Antibody Fv design against a 2Fe-2S ferredoxin-type protein

The target was a 2Fe-2S ferredoxin-type domain-containing protein from unclassified Bdellovibrionales, or possibly one domain of it. The site combined helical and loop residues, mixing charged side chains with aromatic and aliphatic ones.

Target sequence: MPDKLHKIKILPLNKEIWIDEITDVREALLKEGIKLKSICGGYSQCGMCKVKIIEGKEFISEIKFLEKGLLGNVFHITKERLSCQLYIKGDITIEIPNN

Starting Fv: VH: QVQLTESGPGLVAPSQSLSITCTVSGFDLELSDVHWVRQPPGKGLEWLVVIEVANKKAYNSALKSRLSISKDNSKSQVFLKMNSLQTDDTAMYYCAREGEDFYWGQGTTLTVSS VL: DIELTQSPATLSVTPGDSVSLSCRASQSINNRLHWYQQKSHESPRLLIKYASTSLSGIPSRFSGSGSGTDFTLSINSVETEDFGMYFCQQSYSYPWTFGGGTKLEIK

All structures and binding effects described here came from computation rather than measurement. Numbering is sequential along each chain. Binder residues are marked VH or VL, and unmarked residues belong to the target.

At the start, VH CDR1 and CDR2 met I22, F59 to E62, K64, Y87 and K89. VH CDR3 and the VL loops surrounded helical F65 and reached K68, G69, L70, F75 and H76.

1. The complex between the target and the VL R32->E/VL Y92->L variant was predicted to hold far more tightly than the starting one. In CDR1, VL R32 had rested against L70, whereas the glutamate lay against L66. VL 92 in CDR3 stayed marginal, and VH E100 lost its salt bridge to K68. These contacts did not readily explain the gain, though less positive charge near a lysine-bearing site may have helped. Both changes were carried forward.

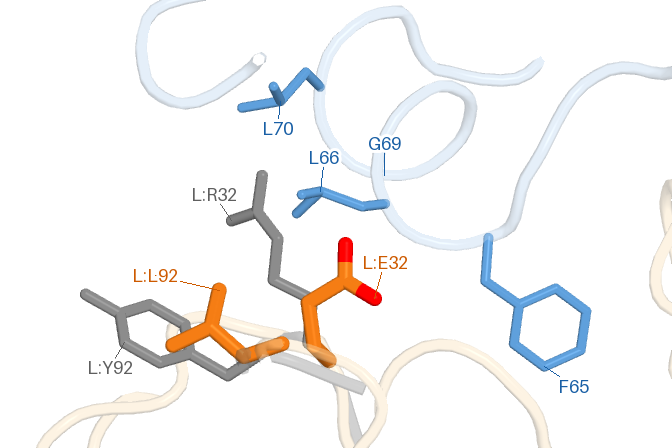
VL R32->E/VL Y92->L near F65, L66, G69 and L70, with old side chains gray, new ones orange and target residues blue. Throughout, dashed lines are the polar contacts of just the one model drawn; some don't hold up in repeat predictions, and the text doesn't count them.

2. With VH D33->W/VH A54->Y/VL H34->L, the binder was predicted to grip far worse than the best design so far. Previously, VH D33 had formed a salt bridge with K64, VH A54 had fitted against I22 and Y87, and VL H34 had touched F65. The variant could not be placed reliably, so lost charge pairing and crowding were only possible causes. It was dropped.

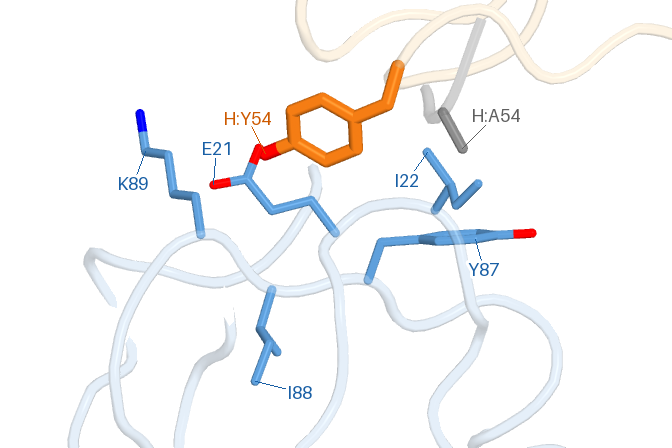
VH A54->Y beside E21, I22, Y87 and K89.

3. Where VH E30->N/VH G99->Q/VL Y50->T was made, predicted affinity fell sharply, and the variant was discarded. VH E30 had sat near the like-charged E21, and VH G99 had grazed E62, I63 and F65. In CDR2, VL Y50 had hydrogen-bonded to the F65 backbone and lain against F65, K68 and G69. No dependable model emerged, but threonine was probably too short to replace that tyrosine.

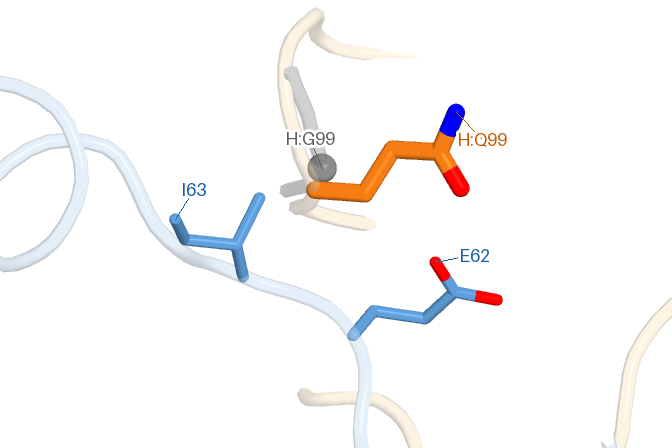
VH G99->Q beside E62 and I63.

4. Once VH D33->G/VH K56->G was made, the binder was expected to grip far more loosely than the best design so far. Glycines could supply neither the VH D33 salt bridge to K64 nor the VH K56 side-chain hydrogen bond to Y87, and may also have loosened CDR1 and CDR2. The new arrangement was uncertain, and neither change was kept.

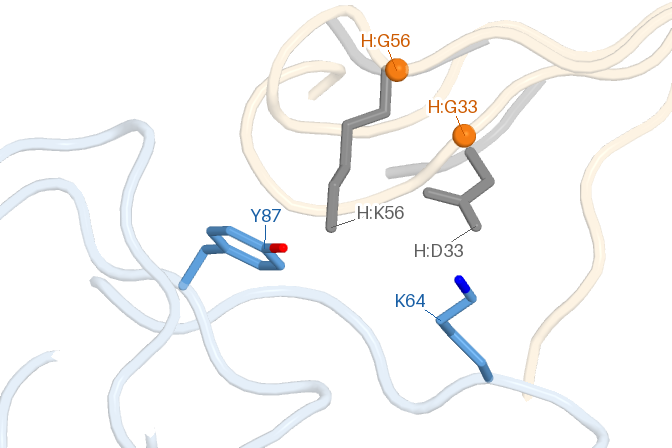
VH D33->G/VH K56->G laid onto the earlier design's pose, with K64 and Y87.

5. The VH D33->P/VH A54->W variant was modelled as binding far less tightly than the best design so far, and was set aside. Proline removed an acidic partner of K64, while tryptophan added bulk where alanine had met I22 and Y87. Either could have hurt, but no trustworthy structure showed how.

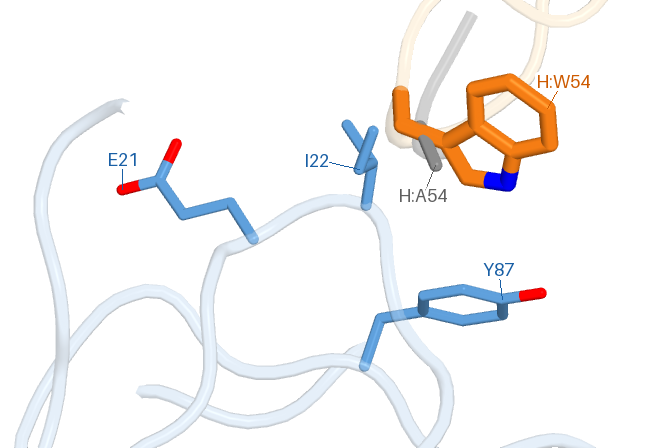
VH A54->W beside E21, I22 and Y87.

6. With VH E100->F/VL Y50->F, the computed grip was worse, and the pair was dropped. VH 100 in CDR3 still touched F75 but exchanged its hydrogen bond to H76 for a backbone one to K68. VL F50 kept the ring contacts without the hydrogen bond to F65. VL W96 also left F65, while VH E30 gained a salt bridge to K89. The two lost hydrogen bonds plausibly outweighed the gains.

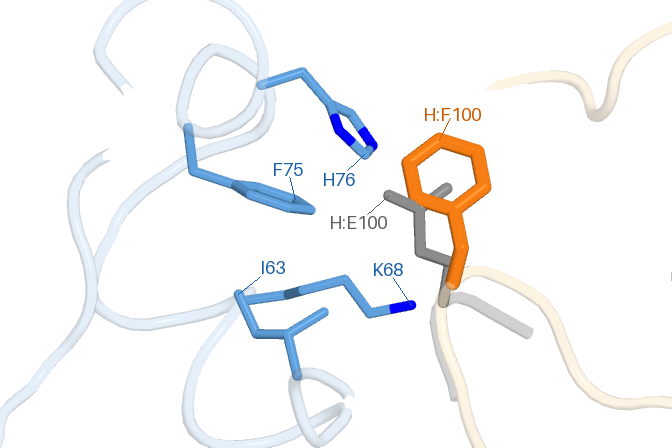
VH E100->F among I63, K68, F75 and H76.

7. Where VL E32->F/VL T53->E was made, predicted affinity climbed. The phenylalanine extended contact from L66 to G69 and L70. In CDR2, VL 53 went from having no steady partner to forming a salt bridge with K68. Wider nonpolar contact, charge pairing or both could have helped, and this became the best design so far.

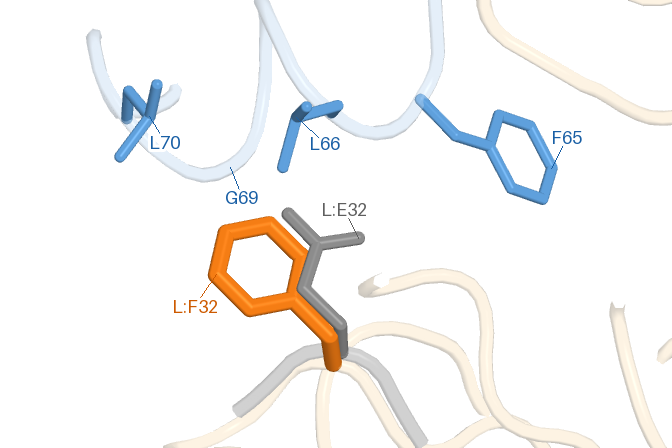
VL E32->F beside F65, L66, G69 and L70.

8. Once VH G99->Y/VL Y50->N was made, the binder was expected to hold far more loosely than the best design so far. VH Y99 pressed against E62 and I63, but VL N50 only brushed F65 and G69 and lacked the tyrosine's hydrogen bond. VL W96 lost F65 too, suggesting that the enclosure around that ring had opened. The variant was not kept.

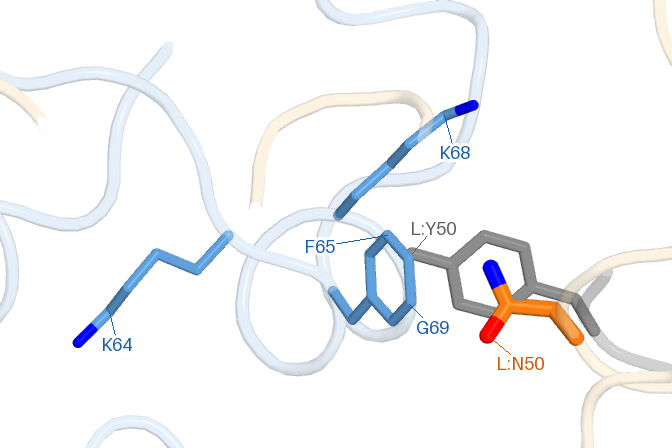
VL Y50->N near K64, F65, K68 and G69.

9. The complex with the VH E98->V/VL Y50->E/VL E53->D variant was predicted to be far weaker, leaving the best design so far unchanged. VH V98 still touched F65 but no longer K64, and both VH 98 and VL 50 lost their hydrogen bonds to the F65 backbone. VL E50 took over the K68 salt bridge as the shorter VL D53 gave it up, which apparently offered little compensation.

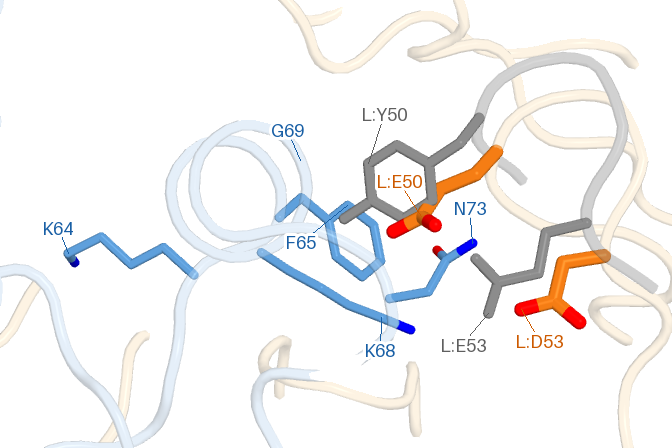
VL Y50->E/VL E53->D near F65, K68, G69 and N73.

10. With VH L31->W/VH D33->N/VL S91->D, the modelled grip was far worse, and all three changes were dropped. VH L31 had nestled against I60, S61 and K89, VH D33 had paired with K64, and VL S91 had touched F65. The variant's position was unresolved. Excess bulk, a neutralized salt bridge and a charge beside a nonpolar ring were all plausible costs.

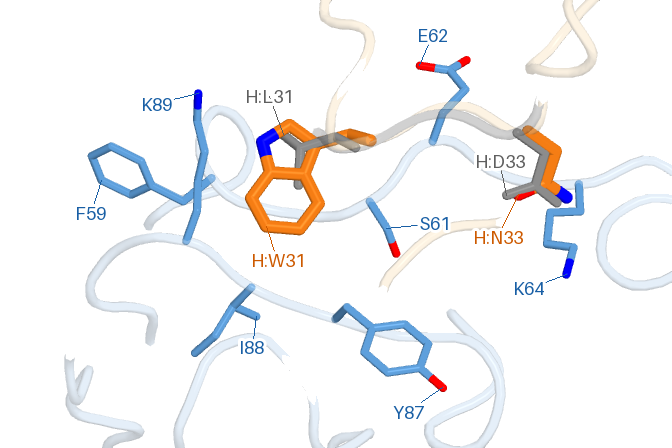
VH L31->W/VH D33->N laid onto the earlier design's pose, with S61, E62, K64, Y87 and K89.

11. Where VH D28->E/VH D33->P/VH E52->Q was made, computed affinity dropped steeply. VH D28 had paired with K89, and both VH D33 and VH E52 with K64. No reliable complex was obtained, but removing both charges around K64 seemed a likelier cause than lengthening the acid near K89. The variant was discarded.

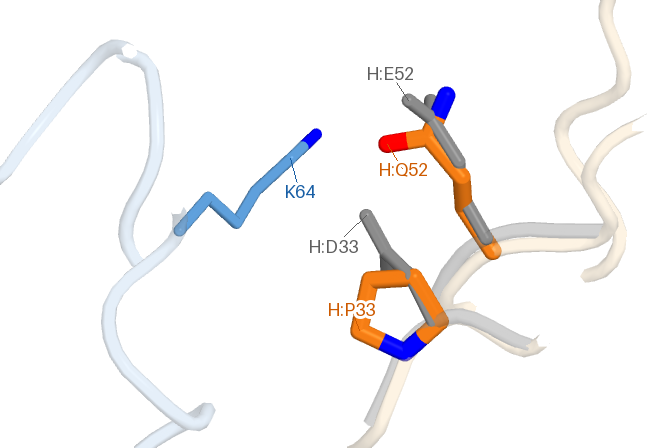
VH D33->P/VH E52->Q laid onto the earlier design's pose, with K64.

12. Once VH L31->F/VL L92->V was made, the binder was predicted to grip far more loosely than the best design so far, which stood. VH F31 kept the backbone hydrogen bond with E62 but left I60 and reached E21, Y87 and I88, while VH V53 lost S61. VL 92 still only skimmed L66. The ring may have fitted poorly where leucine had sat, despite its wider reach.

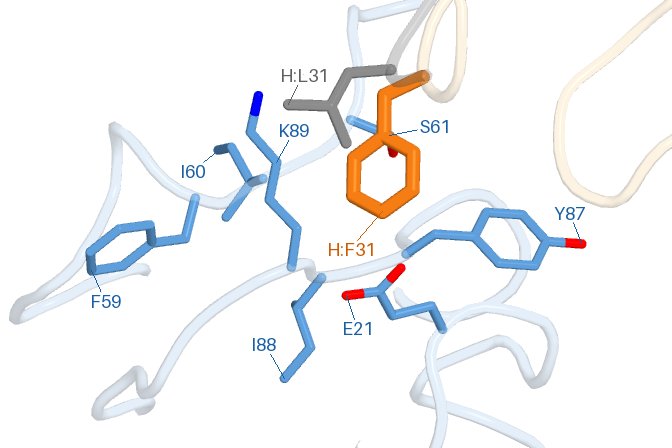
VH L31->F among E21, I60, S61, Y87, I88 and K89.

13. The VL F32->L/VL Y50->R/VL W96->Y variant was computed to bind far less tightly than the best design so far, and was dropped. VL L32 traded G69 and L70 for F65. VL R50 hydrogen-bonded to N73 but brought positive charge close to K68. VL 50, VL 91, VL 96 and VH 98 all lost F65, so repulsion and a disrupted pocket probably both contributed.

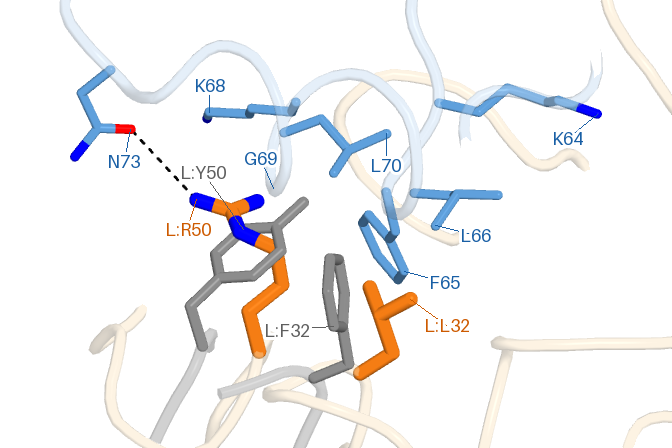
VL Y50->R/VL F32->L near F65, L66, K68, L70 and N73.

14. With VH G99->S/VL F32->I/VL Y50->E, the predicted grip was worse. VH S99 settled against E62 and VL E50 formed a salt bridge with K68, but the tyrosine's hold on F65 and G69 disappeared, and VL I32 reached only L66. An ion pair again seemed a poor substitute for the tyrosine. None of the changes was kept.

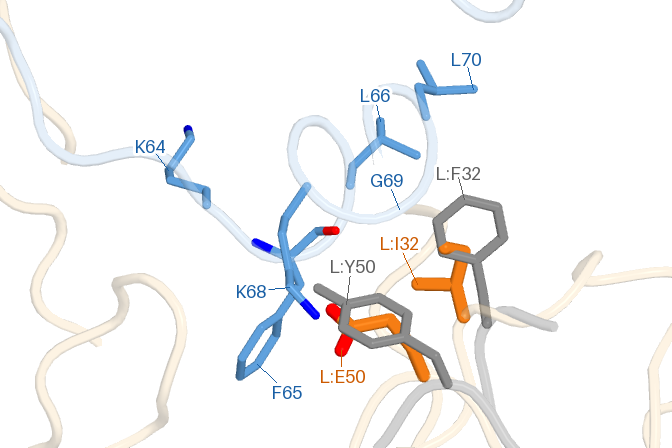
VL Y50->E/VL F32->I near F65, L66, K68, G69 and L70.

15. Where VH G99->T/VH F102->M/VL F32->E was made, predicted affinity rose, and the changes were kept. VH T99 lay against E62 and formed a backbone-to-backbone hydrogen bond with F65, while VH M102 preserved the contact with F65. VL E32 touched only L66, giving up G69 and L70, and VL K49 no longer sat near K68. The new hydrogen bond and reduced repulsion were plausible gains, though no single change could be credited.

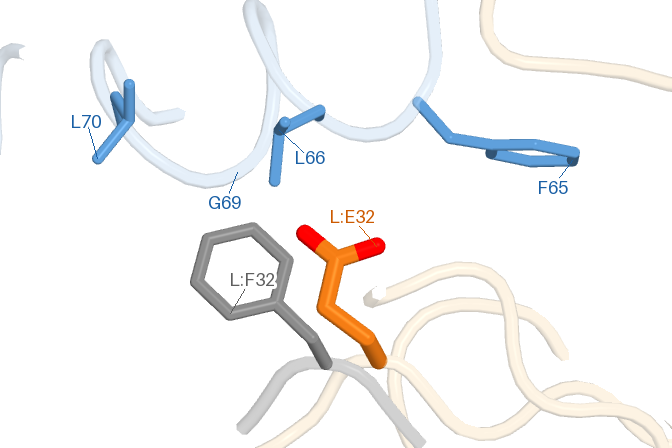
VL F32->E beside F65, L66, G69 and L70.

Variant 15 was the best overall, with a confidently modelled interface and far stronger predicted binding than the start. It carried VH G99->T/VH F102->M/VL R32->E/VL T53->E/VL Y92->L.

Final Fv: VH: QVQLTESGPGLVAPSQSLSITCTVSGFDLELSDVHWVRQPPGKGLEWLVVIEVANKKAYNSALKSRLSISKDNSKSQVFLKMNSLQTDDTAMYYCARETEDMYWGQGTTLTVSS VL: DIELTQSPATLSVTPGDSVSLSCRASQSINNELHWYQQKSHESPRLLIKYASESLSGIPSRFSGSGSGTDFTLSINSVETEDFGMYFCQQSLSYPWTFGGGTKLEIK

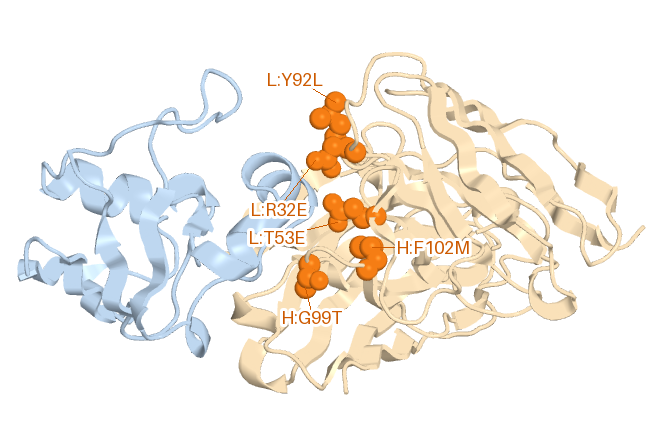
The final complex, with the target pale blue, the binder pale orange and side chains that differ from the start as orange spheres.

Since every variant combined changes, the preferences at single positions remained inferences. The predictions favored acids facing the target's lysines: VH D33 and VH E52 at K64, VH D28 and VH E30 at K89, and VL E53 at K68, with VH R97 supplying the opposite charge for E62. They favored enclosing F65 with VL H34, VL Y50, VL S91, VL W96 and a nonpolar VH 102, while VL Y50, VH E98 and VH T99 hydrogen-bonded to its backbone. Leucine suited VH 31, and either glutamate or phenylalanine served at VL 32. They disfavored variants that replaced VH D33 or VL Y50, put aromatic rings at VH 31 or VH 54, put large side chains at VH 99, or added positive charge beside K68.